The target is a DUF2835 domain-containing protein from a Gammaproteobacteria bacterium.

Target sequence: MANKTYIFALDIDAEAYRRLYAGQVKDVLARATNGQNVRFPASALRCFVSHDGVQGVFEIEVSDDNRLLELRRKNHL

Starting nanobody, numbered sequentially along the chain: EVQLVESGGGVVQPGGSLRLSCAASGSIFSRSHLAWYRQAPGKQRELVALITTRGSILSADSVKGRFTISRVNAKDTVYLQMNSLRPEDTALYYCYMELADYISPNDYWGQGTLVTVSS

All structures and binding effects here are computed rather than measured.

The first trial changes the binder's I to F at position 103, and predicted binding is preserved. In the CDR3 loop, I103 only grazes the target's L20 and L29. The larger ring rests against L20 but brings no clear benefit, so the starting design stays.

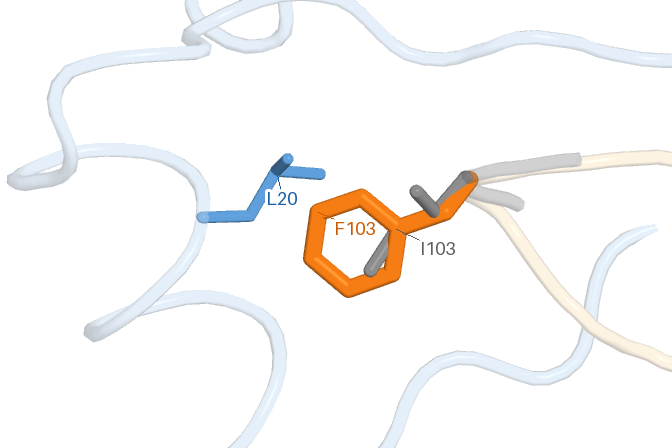
I to F at position 103 beside target L20, with the old side chain gray, the new one orange and target residues blue. Here and below, any dashes link polar atoms that lie close in one sampled model; only those that persist from model to model count as bonds in the text.

With A to Y at position 100 and Y to F at position 102, both in CDR3, modelled binding is worse. The new Y100 covers target L10 and D11, while F102 gives up those residues, including a hydrogen bond to the D11 backbone, and shifts toward target A16 and V25. The two rings may be competing for room, and neither substitution is kept.

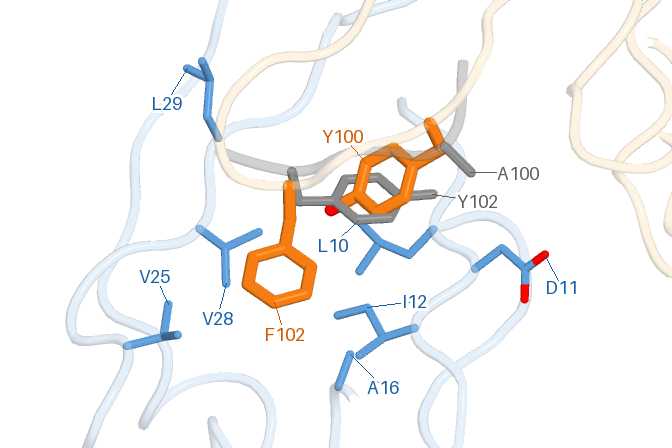
A to Y at position 100 and Y to F at position 102, with target L10, D11, I12, A16 and V25.

Pairing R to G at position 54 with A to F at position 100 is worth a look, because it impairs predicted binding. Glycine removes a CDR2 salt bridge to target D11 and contact with target Q55. F100 reaches target L10 and I12, but the binder's Y102 again lets go of L10 and D11. A looser hold on D11 is a plausible cost.

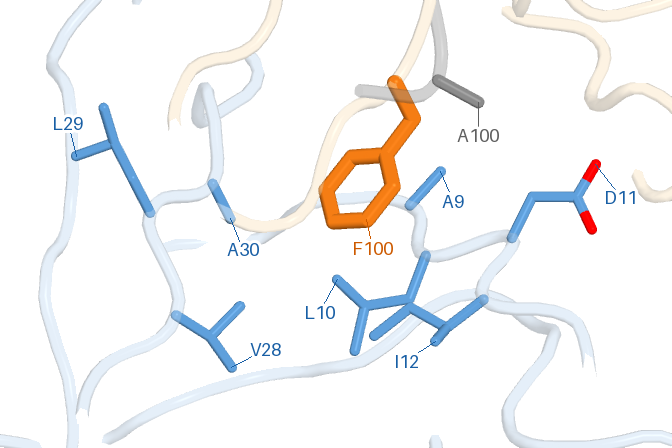
A to F at position 100, near target L10, D11 and I12.

The modelled interaction between the target and the variant with P to H at position 105 suffers. This CDR3 proline lies against target L29. Histidine keeps that contact, adds target A30 and R31, and hydrogen bonds to target N37, so the contacts alone do not explain the decline.

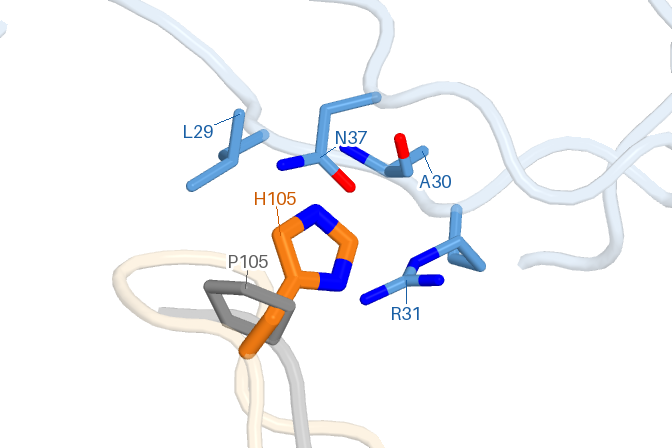
P to H at position 105, with target L29, A30, R31 and N37.

As a result of S to D at position 56 and P to E at position 105, predicted affinity decreases. Binder residue 56, in CDR2, stays at the fringe of the interface. E105 trades target L29 for a hydrogen bond with target N37, which may be poor compensation for a nonpolar contact.

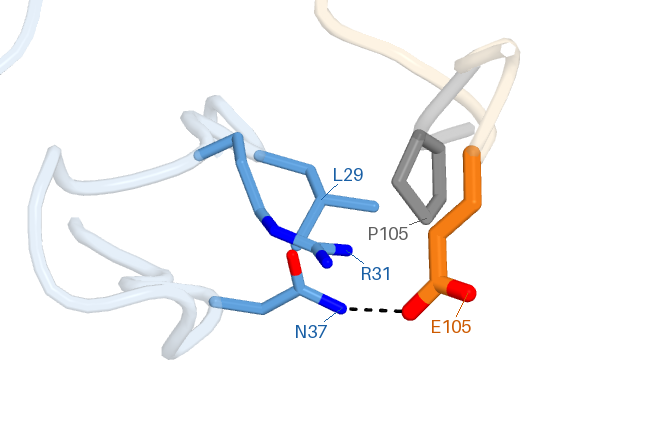
P to E at position 105, with target L29, R31 and N37.

The computed affinity conferred by P to L at position 105 trails that of the best design so far. Leucine keeps target L29 and adds A30 and N37. Elsewhere, though, the binder's H33 stops packing against target A9 and L10, and its Y37 loses a hydrogen bond to the target's T33 backbone. Fitting leucine in may nudge the whole binder.

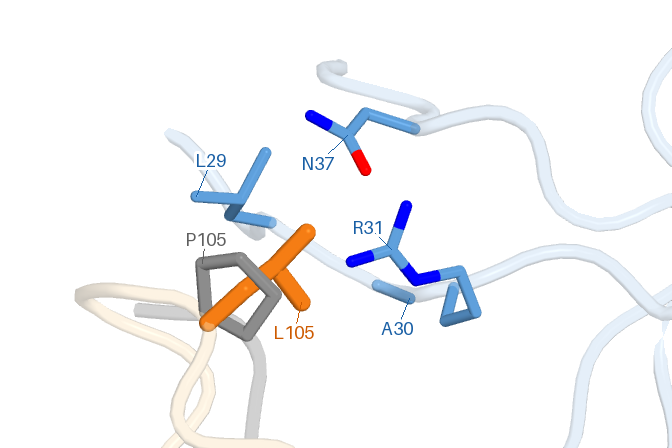
P to L at position 105, with target L29, A30 and N37.

Change L to M at position 50 and Y to F at position 102, and predicted binding stays about level. M50, in CDR2, sits closer against target V57 than leucine does. F102 loses the hydrogen bond to target D11 but keeps I12 and the backbone bond to L29, and picks up A16 and L20. New nonpolar contacts may offset the loss, and the starting design remains the best so far.

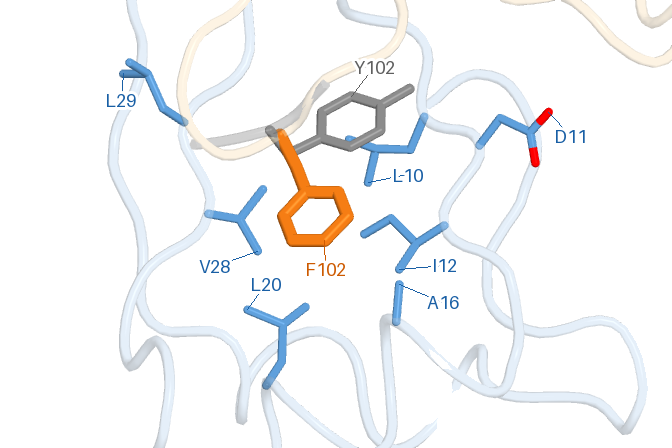
Y to F at position 102, with target D11, I12, A16, L20 and L29.

Under L to R at position 58 and E to D at position 98, expected binding is far worse. Beforehand, L58 in CDR2 skims target I7, V57 and K74, and E98 in CDR3 leans on target R31. The variant cannot be placed reliably, so there are no new contacts to interpret, although a positive charge may be unwelcome beside nonpolar residues and a lysine.

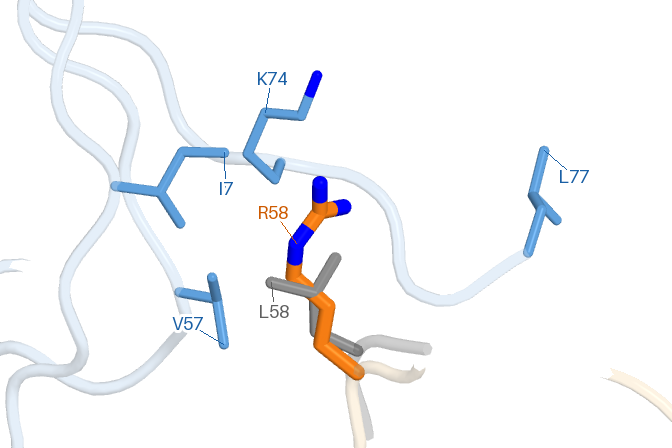
L to R at position 58, with target I7, V57, K74 and L77.

D to T at position 101 deserves a look, because it improves predicted binding. The CDR3 aspartate only brushes target L29, and threonine makes no lasting contact. The gain might come from loop shape or the removed charge, but the contacts do not say. T101 is carried forward.

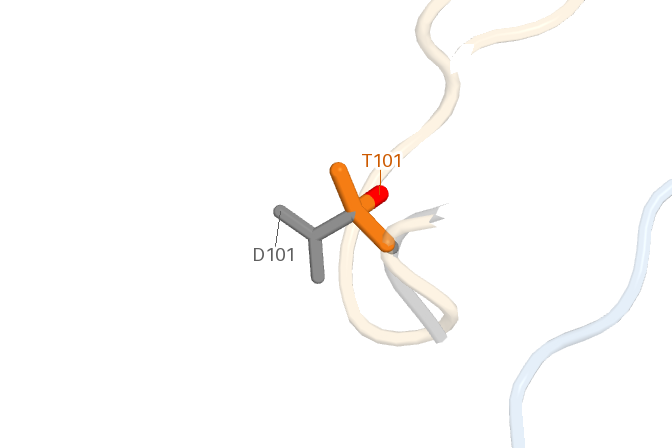
D to T at position 101, with no target residue close enough to draw.

When the binder takes R to Y at position 54 and S to K at position 59, the predicted interaction suffers badly. Tyrosine still touches target D11 and Q55 and adds a hydrogen bond to the target's G56 backbone, but it cannot form arginine's salt bridge. Binder residue 59 has no stable contact either way, making the lost charge pair with D11 the likelier cause.

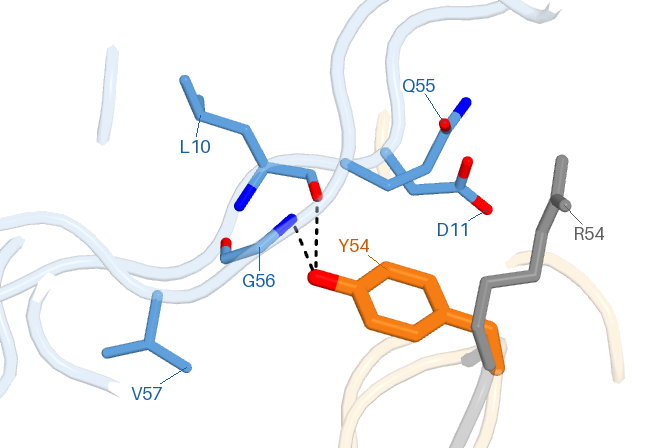
R to Y at position 54, with target D11, Q55 and G56.

Following T to L at position 52 and L to W at position 58, computed affinity drops sharply. Both original CDR2 residues lightly touch the target's strands around V57. Larger side chains may crowd that surface, but the variant yields no dependable structure to confirm it.

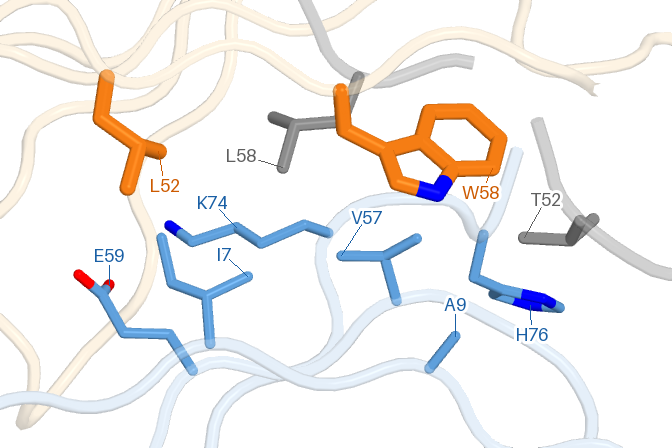
T to L at position 52 and L to W at position 58, with target I7, A9, V57 and K74.

The predicted affinity with T to S at position 53 and Y to V at position 102 falls far short of the best design so far. In CDR2, serine retains threonine's hydrogen bond to target D11 but not its packing. V102 holds target I12 and the L29 backbone while losing L10, D11 and V28. Both substitutions thin the contact around D11, which may explain the drop.

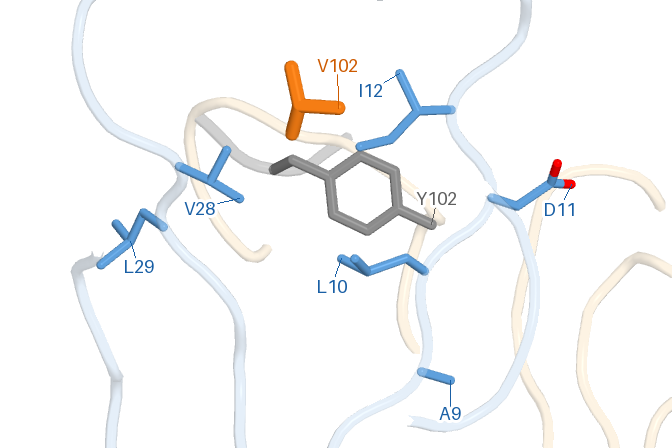
Y to V at position 102, with target L10, D11, I12, V28 and L29.

Substitute T to I at position 53 and E to R at position 98, and modelled binding is greatly diminished. No trustworthy arrangement of the complex emerges. On chemical grounds, isoleucine cannot supply threonine's hydrogen bond to target D11, and arginine would bring a like charge toward target R31.

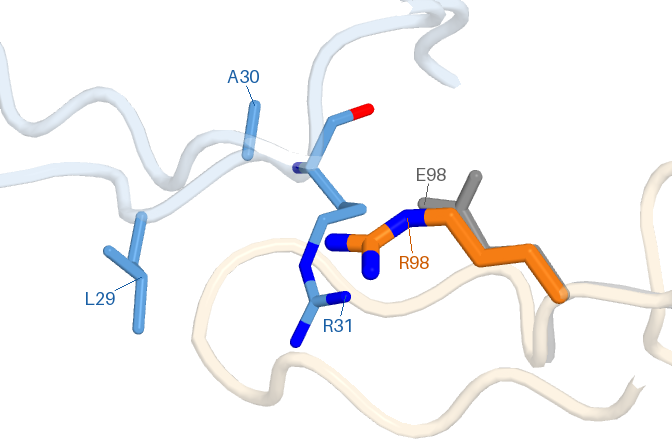
E to R at position 98, with target L29, A30 and R31.

Under Y to E at position 102 and S to L at position 104, predicted binding is worse. L104 firms up a faint CDR3 contact with target L29. E102 touches target I12 and L20 but loses the hydrogen bonds to the D11 and L29 backbones, and its charge probably suits this nonpolar patch poorly.

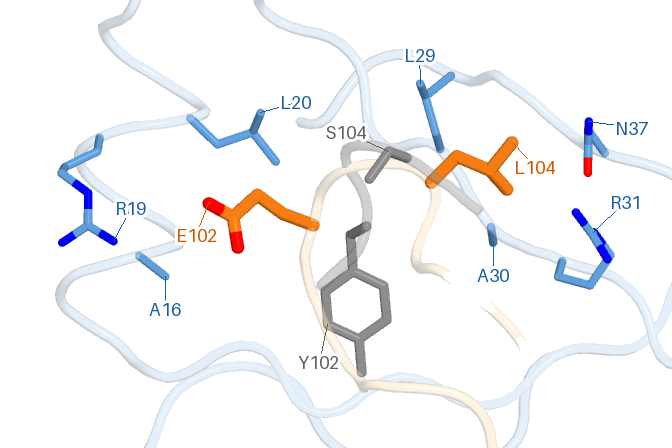
Y to E at position 102 and S to L at position 104, with target A16, L20 and L29.

H to V at position 33 with T to K at position 53 merits a look, because the pair severely impairs computed binding. In CDR1, valine loses histidine's contact with target A9. K53 gains a salt bridge to target D13 and now bonds to D11 through its own backbone, while binder Y37 loses its bond to target T33. The new charge pair apparently cannot make up for the disruption.

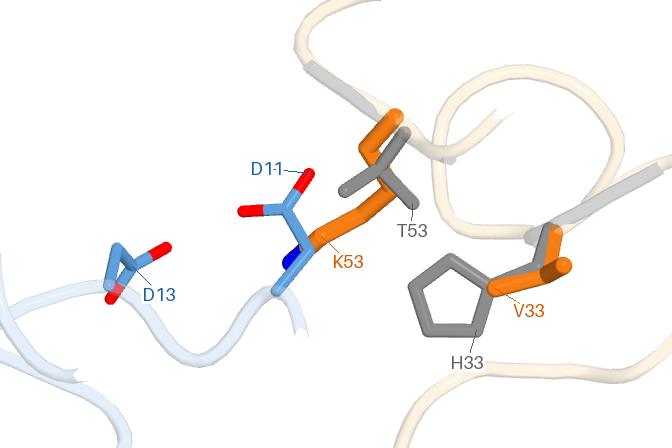
H to V at position 33 and T to K at position 53, with the old binder laid onto the new pose near target D11 and D13.

The predicted interaction between the target and the variant with Y to P at position 102 and P to V at position 105 benefits. P102 gives up target L10, D11 and V28, but keeps I12 and the L29 backbone bond and adds L20. V105 settles against target L29 and R31, where proline by now only skirts R31 and N37.

Compact nonpolar residues may suit these surfaces, and moving the proline may favorably reshape CDR3. Neither substitution is tested alone, and both are carried forward.

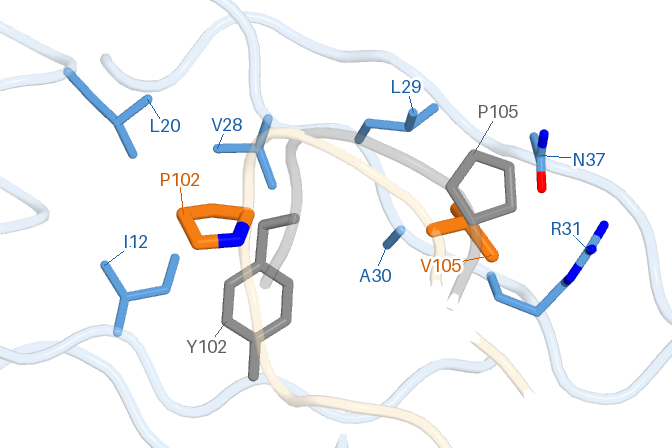
Y to P at position 102 and P to V at position 105, with target I12, L20, L29 and R31.

After L to F at position 58, expected affinity holds. The ring turns glancing contacts with target I7, V57 and K74 into closer packing, and binder L50 meets target A9. There seems to be room for phenylalanine but little reward, so L58 stays.

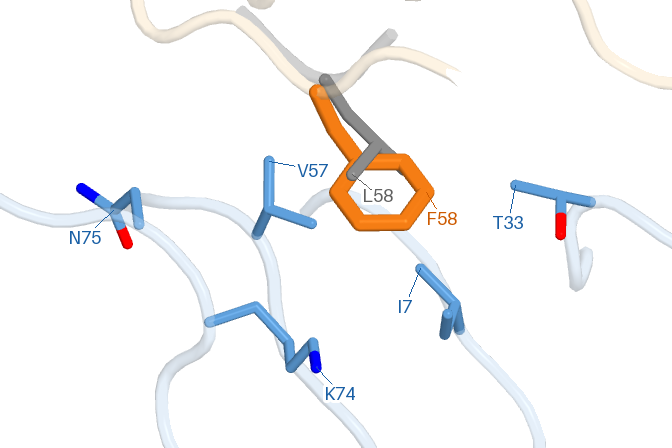
L to F at position 58, with target I7, V57 and K74.

The modelled affinity conferred by E to L at position 98 and I to Q at position 103 exceeds that of the best design so far. Glutamate hardly reaches target R31 at this stage, whereas leucine lies against it, perhaps along the arginine's hydrocarbon stem. Q103, like isoleucine, only grazes target L20 and L29, so a polar residue may be comfortable there. Binder L58 and V105 also gain target V57 and A30, respectively, while binder H33 loses target L10. The credit belongs to the pair, and both are kept.

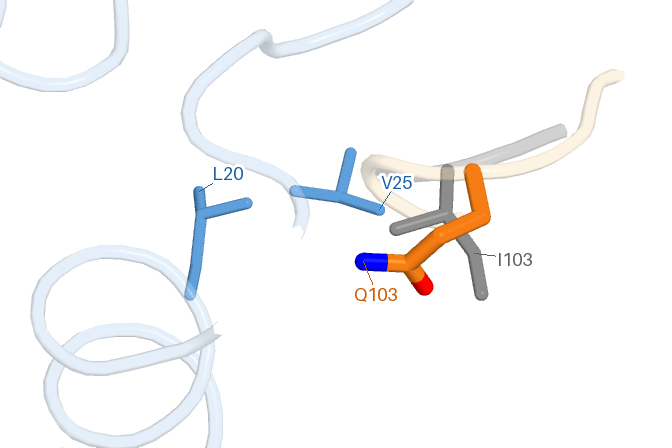
I to Q at position 103, with target L20 and V25.

That design is the best overall. It carries L98, T101, P102, Q103 and V105, all in CDR3, and is predicted to bind far better than the start, with a confidently modelled interface.

Final sequence: EVQLVESGGGVVQPGGSLRLSCAASGSIFSRSHLAWYRQAPGKQRELVALITTRGSILSADSVKGRFTISRVNAKDTVYLQMNSLRPEDTALYYCYMLLATPQSVNDYWGQGTLVTVSS

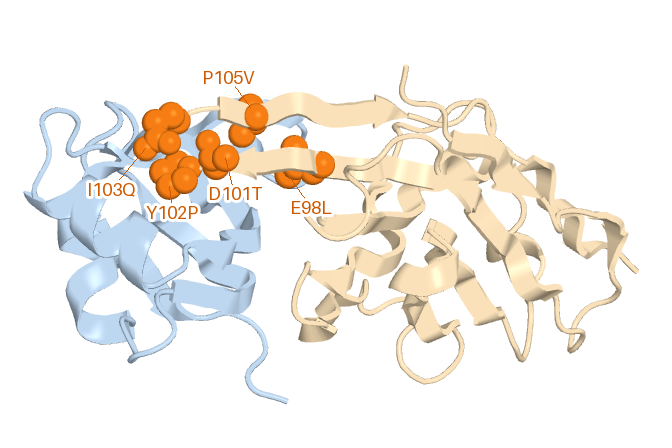
The final complex, with the target pale blue, the binder pale orange and side chains that differ from the start as orange spheres.

The predictions favor a binder that holds target D11 with a hydrogen bond from T53 and a salt bridge from R54, and meets target R31 with an acidic D107 and a nonpolar L98. Binder H33 covers target A9, framework residues Y37 and L47 engage target T33, and leucine or phenylalanine at position 58 rests on target V57.

In CDR3, they favor a neutral T101, a polar Q103 alongside L98, and the compact pairing of P102 with V105. P102 lies against target I12 and L20 while bonding to the L29 backbone, and V105 spans target L29 to R31. They disfavor H, E or L at position 105, as well as the tested combinations that replace T53 or R54, put an aromatic ring at 100, a charge at 58 or 102, or extra bulk at both 52 and 58. Extra contacts alone are no assurance of better predicted binding.